Engineer: The target is a YdhG-like domain-containing protein from Alphaproteobacteria: MPAAFKDAAVQAVFDQYEADVRDKLLSLRDLIFDQAALIPSVGPLSESLKWGQPAYHPVANRIGTTVRLDAIPGSGGAVALYVPCSTTLISDILTRYPDVFDSQGKRALVFAPDTPIPESELRHGIAMALTYHRRNVL

The starting nanobody, numbered sequentially along its chain, is: EVQLVESGGGLVQTGDSLRLSCAASGSISSLAIMAWFRQAPGKQRELVARVRGDTSTIYADFAKVRFTISRDTAKQTVYLQMSSLRPEDTAVYYCAVNDGDVDYWGQGTQVTVSS

Backbone model:
């Protein structure tokens, strides 16, 4: 069941994306909430805006890092899942899943407009982000 | 290092239009977010609008109808066209840039809308 919007400002941002982009970003949002729900140590997620981008992180400190969603301008409808460029997450995900994802530097997984999202692999990548600061403890 | 210089603020009357501009010094990515925030007295700073690249725009609800953000990527300049101004639009307007995980903020420009 998709998570309801608690912040009207976040919902209004999703409403401003073009329909195909919005649908793909909503699918990514669903996966983020699904993974948080499956990992007890993540706990509740914060959903907010960072620079007009939907942003997600565990409410509790020092568990995970912030995941952001946005469209990629000039791409014909591609979207991205962003992590802080100071993390190793993109490299870690690409090492675990060679040949599955497109990426942009140290900061993004990129999803082309007509390519299916690799949900199984992405769920694990999201889990890695949401537990990033606990990855060496676990 | 990036520095931001806002201009175009001032005192106007209800119903007037005003165009703010902000030029960035130093190099920023063409895919950086350039944005306008505002802060009215006694209120928290709030996003007005942002543009990523030159066509990916997001507006706050209060701004969607009356304000237009645009960007000249070659000049590294962002604009805010404000129309049908109201007294509640009175605030300091800040230019801002997010280029990766680094945030840059201007000093702000005052917009005052009298009745």
């Amino acid at each position: 069941m998709p998570a309801a919007f608690k912040d009207a400002a976040v919902q209004a941002v999703f409403d401003q994306y073009e329909a195909d982009v919005r649908d793909k970003l909503l699918s990514l949002r669903d996966l983020i909430f699904d993974q948080a729900a499956l990992i007890p140590s993540v706990g509740p997620l914060s959903e907010s805006l960072k620079w007009g981008q939907p942003a997600y992180h565990p409410v509790a400190n020092r568990i995970g890092t912030t995941v952001r969603l946005d469209a990629i301008p000039g791409s014909g409808g591609a979207v991205a899942l962003y992590v802080p460029c100071s993390t190793t997450l993109i490299s870690d995900i690409l090492t675990r899943y060679p040949d599955v994802f497109d990426s942009q530097g140290k900061r993004a997984l990129v999803f082309a407009p007509d390519t299916p999202i690799p949900e199984s692999e992405l769920r694990h990548g999201i889990a890695m982000a949401l537990t990033y600061h606990r990855r060496n403890v676990l | 290092e990036v520095q931001l210089v806002e201009s175009g603020g001032g005192l106007v009357q209800t119903g007037d239009s005003l165009r703010l501009s902000c030029a960035a010094s130093g190099s920023i990515s063409s895919l950086a977010i350039m944005a306008w925030f505002r802060q009215a007295p006694g209120k928290q700073r709030e996003l007005v609008a942002r543009v990523r690249g030159d066509t990916s725009t997001i507006y706050a609800d209060f701004a969607k109808v009356r304000f237009t953000i645009s960007r000249d990527t070659a000049k590294q300049t962002v604009y805010l066209q404000m129309s049908s101004l109201r007294p509640e639009d009175t605030a300091v307007y800040y230019c801002a840039v997010n280029d990766g995980d680094v945030d840059y903020w201007g000093q702000g420009t005052q917009v005052t809308v009298s009745s």

Analyst: Every structure here, and every gain, loss or tie, is computed rather than measured.

Engineer: What does Arg52Ile do in the binder's CDR2?

Analyst: The design is predicted to bind better. Arg52 forms a salt bridge with the target's Asp70 and a hydrogen bond to Tyr82, but also sits near the like-charged Arg107. Isoleucine gives up both bonds and keeps the packing on Pro73, so relief from repulsion may outweigh the loss. This becomes the current lead.

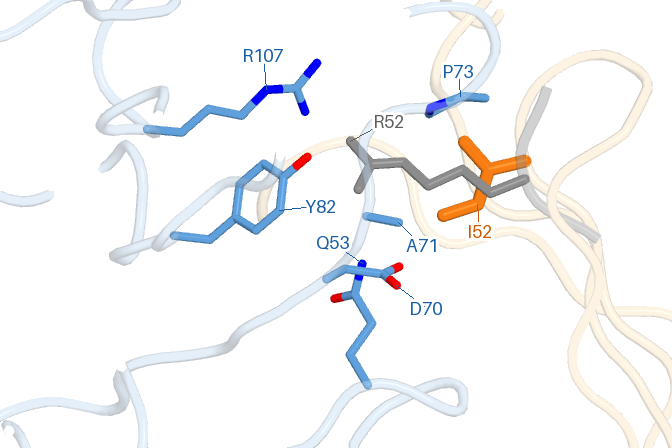
Arg52Ile near Asp70, Pro73, Tyr82 and Arg107, with the old side chain gray, the new one orange and target residues blue. Throughout, dashed lines are the polar contacts of just the one model drawn; the description keeps to bonds found in a majority of the models.

Engineer: And Ile58Met, further along CDR2?

Analyst: Predicted affinity is far lower, and the binder has no reliable placement. Ile58 rests against Val13 and Gln16 on a target helix, which may suit a compact, branched side chain better than flexible methionine. Ile58 stays.

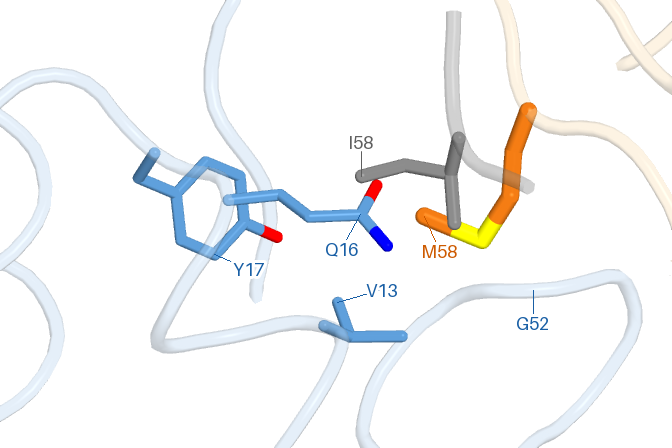
Ile58Met beside the target's Val13, Gln16 and Tyr17.

Engineer: What about Arg50His/Ile52Trp, both in CDR2?

Analyst: That pair is much less likely to bind, by the model, which cannot settle on a complex. Arg50 pairs with the target's Asp70, and histidine is shorter and mostly uncharged. Tryptophan might also crowd the target's Pro73. Either could be responsible, and both are dropped.

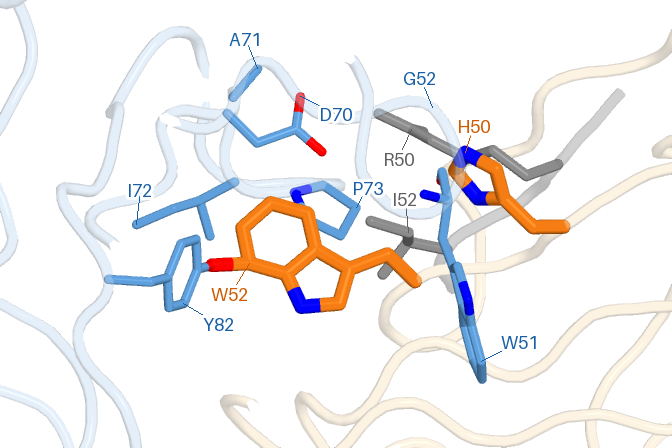
Arg50His/Ile52Trp near the target's Trp51, Asp70, Pro73 and Tyr82.

Engineer: How does Arg50Ser fare alone?

Analyst: It is predicted to bind far worse, with no dependable docking. Serine has neither the reach nor the charge to pair with the target's Asp70, which suggests that this salt bridge anchors the binder. Arg50 remains.

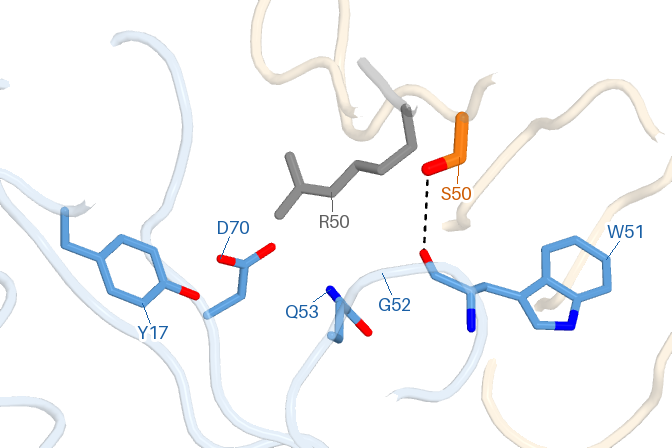
Arg50Ser with the target's Tyr17, Trp51 and Asp70.

Engineer: What comes of Thr57Lys in CDR2?

Analyst: The modelled interface improves, and Lys57 joins the current lead. Both residues only graze the target's Gln16, so the contacts don't explain the gain.

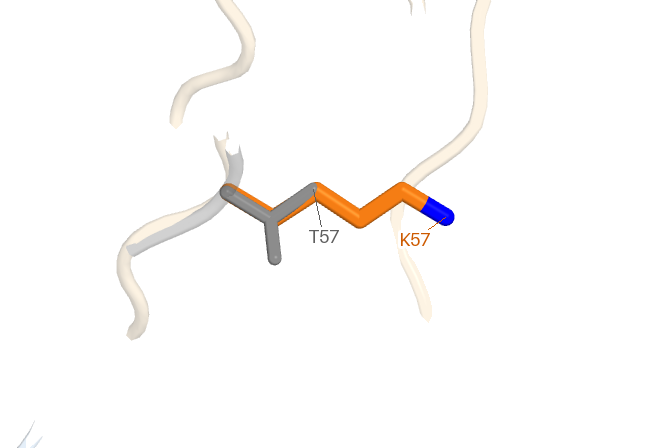
Thr57Lys, with no target residue near enough to draw.

Engineer: And Lys57Ile at the same spot?

Analyst: Predicted affinity falls sharply, so lysine is kept. Isoleucine makes the same marginal contact with the target's Gln16. Perhaps this peripheral position prefers a polar residue, as threonine and lysine both are, but the contacts offer no evidence.

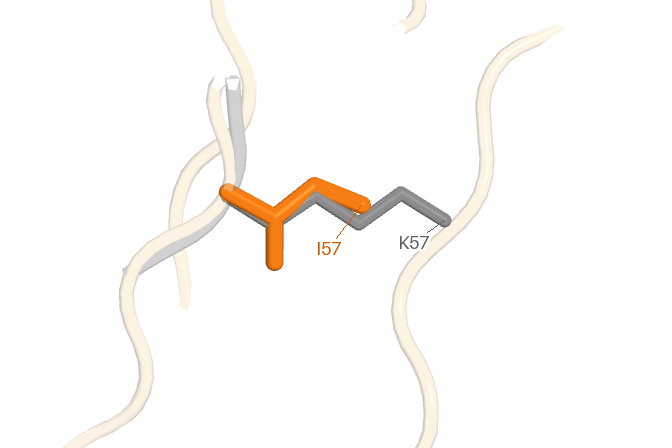
Lys57Ile, with no target residue within drawing range.

Engineer: What does the neighbouring change, Ser56Leu, do?

Analyst: It makes the design more likely to bind, by the model. Serine touches the target's Pro73, while leucine covers Ala71 too, plausibly burying more nonpolar surface. The binder's Arg50 also gains a hydrogen bond to the backbone of the target's Gly52, and Ile58 picks up packing on Tyr17. Leu56 is carried forward.

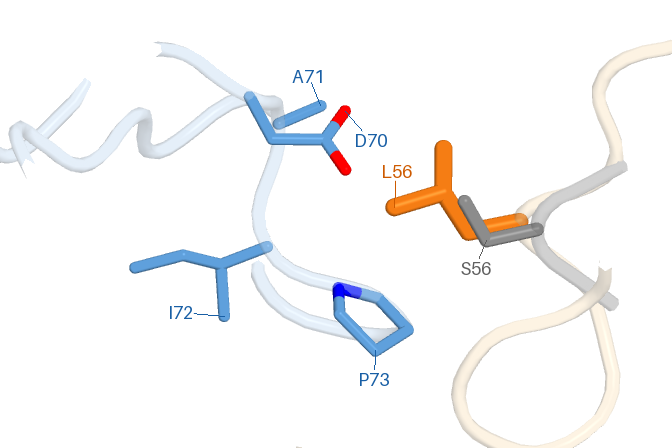
Ser56Leu beside the target's Ala71, Ile72 and Pro73.

Engineer: How about Ser29Thr/Val97Glu, in CDR1 and CDR3?

Analyst: The modelled interface deteriorates badly, and neither is kept. Position 29 loses its faint contact with the target's Arg107, position 97 still just brushes Trp51, and the binder's Ile58 slips off Tyr17. A charge replacing valine might unsettle the base of CDR3, but this round cannot separate the two changes.

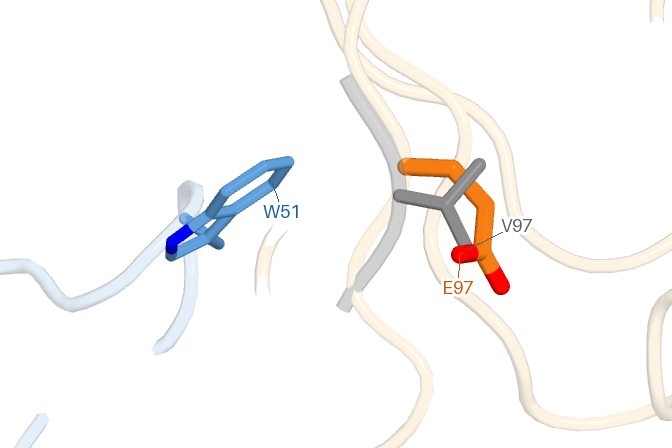
Val97Glu near the target's Trp51.

Engineer: What happens with Ile52Arg/Asp103Ala, in CDR2 and CDR3?

Analyst: Predicted affinity is higher, and both enter the current lead. The returning Arg52 regains its bonds to the target's Asp70 and Tyr82 and adds one to the Ala71 backbone, now without the close approach to Arg107. The binder's Arg50 and Leu56 both reach Tyr17, though Asp101 loses contacts with Pro84 and Ser86. Ala103 lies against the target's Trp51 as aspartate does, and may suit that aromatic ring better by being uncharged. Neither change can take sole credit.

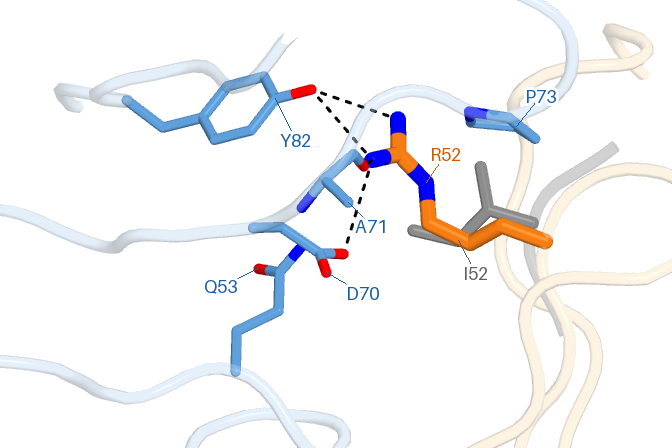
Ile52Arg with the target's Asp70, Ala71, Pro73 and Tyr82.

Engineer: What is the effect of Asn98Phe in CDR3?

Analyst: The design is predicted to bind much worse. Phenylalanine still touches the target's Trp51, but the binder's Ile33, Ala35 and Phe37 all lose it. The bulky ring probably displaces the tryptophan from its pocket, so Asn98 stays.

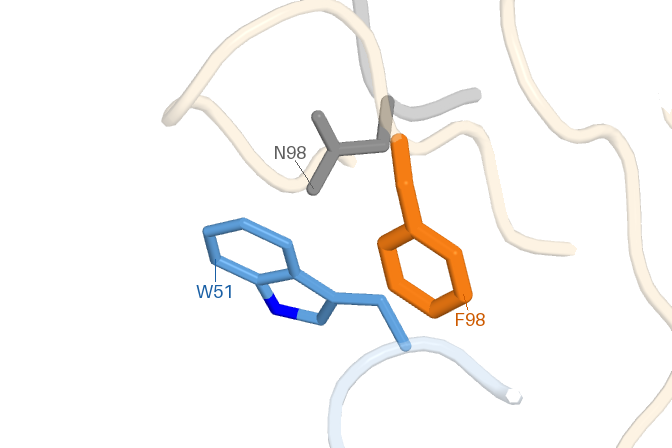
Asn98Phe next to the target's Trp51.

Engineer: And Arg52Gly/Tyr59Asn, within CDR2?

Analyst: Binding is far less likely, by the model, and no trustworthy arrangement emerges. Glycine removes the side chain that meets the target's Asp70, Ala71, Pro73 and Tyr82, and may loosen the loop. Tyr59 bonds to Gln16 through its backbone, so asparagine could act indirectly. The cause is unresolved, and both are discarded.

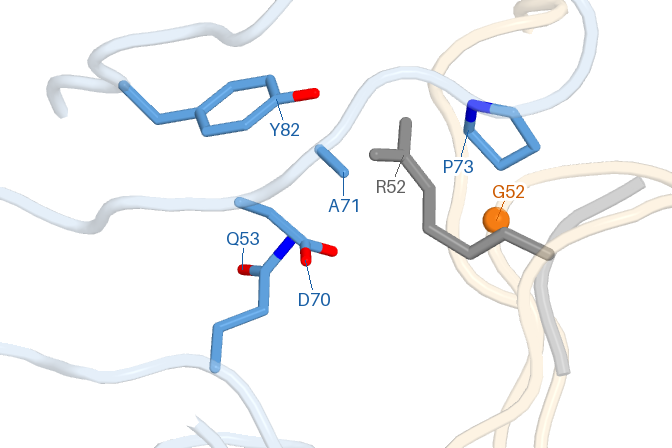
Arg52Gly near the target's Asp70, Ala71, Pro73 and Tyr82.

Engineer: Where does Arg50Asn leave the design?

Analyst: Predicted affinity is much lower, with no convincing complex. Arg50 now holds the target's Tyr17 by a hydrogen bond as well as Asp70 by charge. Asparagine can form hydrogen bonds, but is neutral and probably too short to span these partners. The current lead stands.

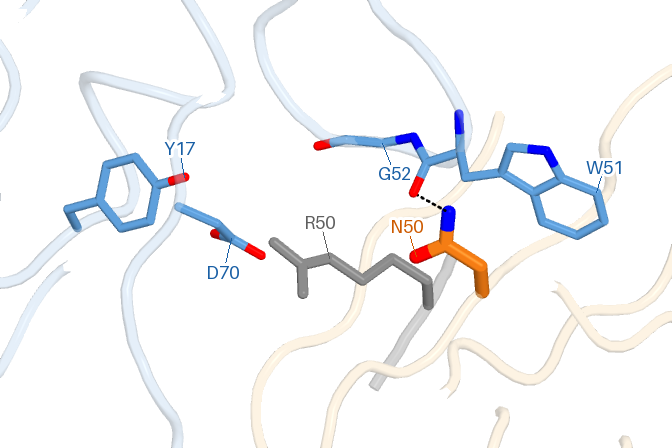
Arg50Asn with the target's Tyr17, Trp51 and Asp70.

Engineer: What about Arg52Lys?

Analyst: Predicted affinity is about the same. Lysine, also long and positive, reproduces the contacts with the target's Asp70, Ala71, Pro73 and Tyr82. With nothing gained, Arg52 is retained.

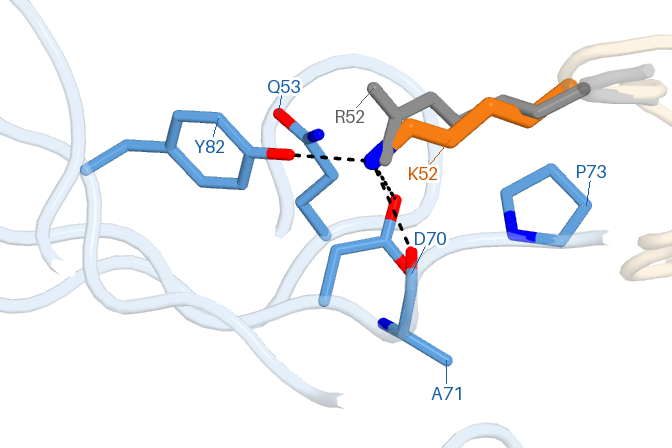
Arg52Lys beside the target's Asp70, Ala71, Pro73 and Tyr82.

Engineer: How does Tyr59Arg/Ala103Ile, spanning CDR2 and CDR3, turn out?

Analyst: The modelled interface deteriorates, so the pair is set aside. Position 59 keeps its backbone bond to the target's Gln16, and position 103 stays against Trp51. The binder's Asp99 gains a backbone bond to Arg107, but Asp101 loses its hold on Cys85. The larger isoleucine may shift CDR3, though Arg59 could also contribute.

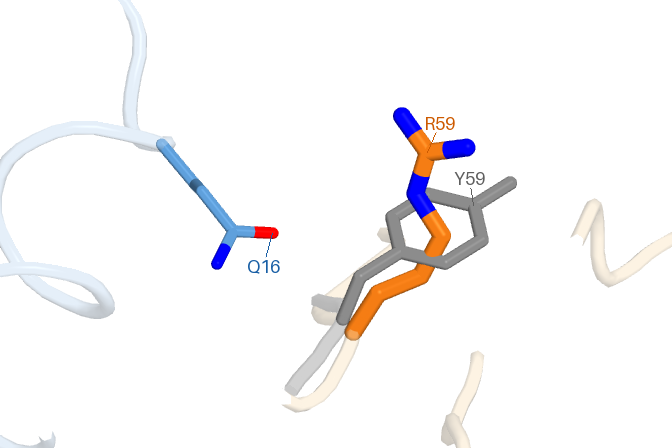
Tyr59Arg near the target's Gln16.

Engineer: And Arg50Val?

Analyst: It is predicted to bind far worse, and its position on the target is uncertain. Valine can bond to neither Tyr17 nor Asp70 there. As with serine and asparagine, the missing long, positive side chain is the likely reason. Arg50 is kept.

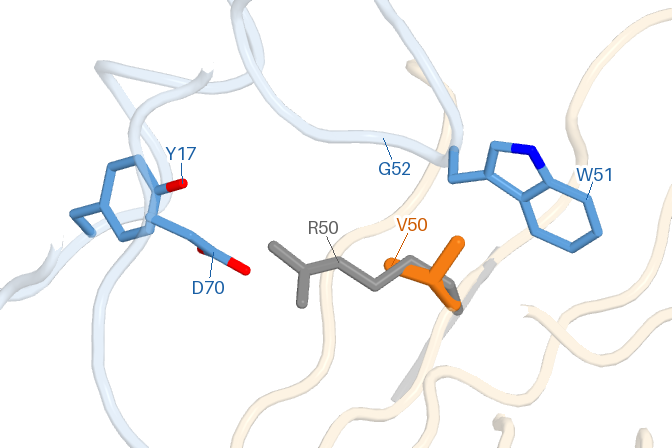
Arg50Val with the target's Tyr17, Trp51 and Asp70.

Engineer: What does Arg52Met do?

Analyst: The design is about as likely to bind, by the model, and the current lead is unchanged. Methionine keeps only the packing on the target's Pro73, and the binder's Arg50 loses its bond to Tyr17. Together with the isoleucine result, this suggests that covering Pro73 matters more at position 52 than pairing with Asp70.

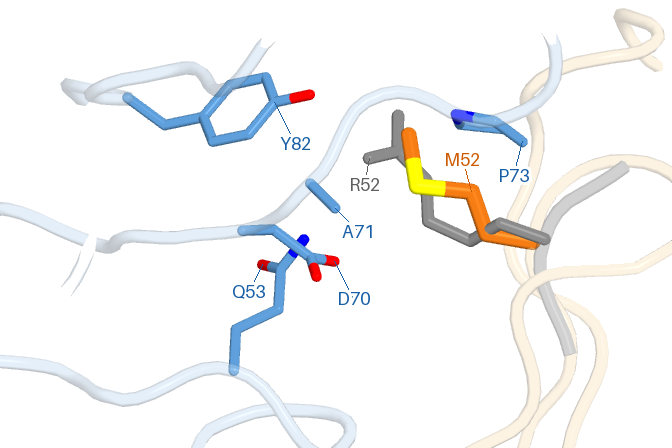
Arg52Met near the target's Asp70, Pro73 and Tyr82.

Engineer: How about Ile33Phe/Val97Ile, in CDR1 and CDR3?

Analyst: Predicted affinity drops steeply, and neither is adopted. Phe33 still meets the target's Trp51 and Gln53, and Ile97 remains at the fringe of Trp51. However, the binder's Arg50 trades its bond to Tyr17 for one to the Trp51 backbone, and Asp101 loses its bond to Cys85. Extra bulk from either change may shift the fit.

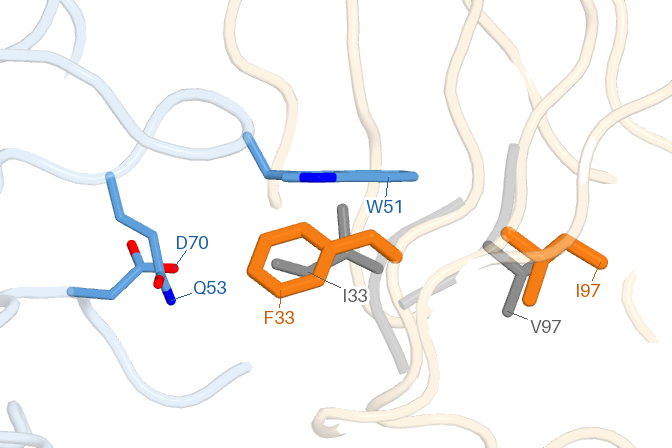
Ile33Phe/Val97Ile with the target's Trp51, Gln53 and Asp70.

Engineer: Which design is best overall?

Analyst: The current lead, carrying Ser56Leu/Thr57Lys/Asp103Ala, with position 52 back at arginine. It is predicted to bind far better than the starting nanobody, with a confidently modelled interface.

Its sequence is: EVQLVESGGGLVQTGDSLRLSCAASGSISSLAIMAWFRQAPGKQRELVARVRGDTLKIYADFAKVRFTISRDTAKQTVYLQMSSLRPEDTAVYYCAVNDGDVAYWGQGTQVTVSS

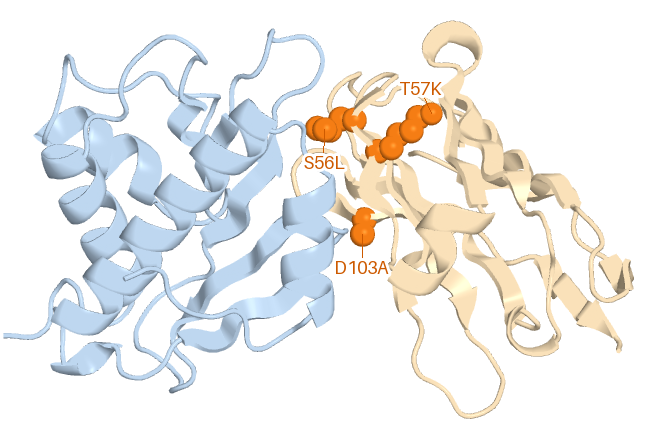
The final complex, with the target pale blue, the binder pale orange and side chains that differ from the start as orange spheres.

Engineer: What does this target want from a binder?

Analyst: The predictions favor a close-fitting pocket for the target's Trp51, lined by the binder's Ile33, Ala35, Phe37, Ala96, Asn98, Ala103 and Trp105. They strongly favor Arg50, whose length and charge serve the target's Asp70 and Tyr17. Position 52 is more tolerant, accepting arginine, lysine, methionine or isoleucine against Pro73.

On the binder, they also favor Leu56 over the target's Ala71 and Pro73, Ile58 against Val13, Gln16 and Tyr17, and, for unclear reasons, Lys57. The binder's Tyr59 bonds to Gln16 through its backbone, while Asp101 offers a negative charge to the target's Arg68 and Arg107 and bonds to Cys85.

They argue against short, neutral residues at binder position 50, isoleucine at 57, methionine at 58 and phenylalanine at 98. Added bulk elsewhere around the target's Trp51 also looks risky, although that evidence comes only from paired changes.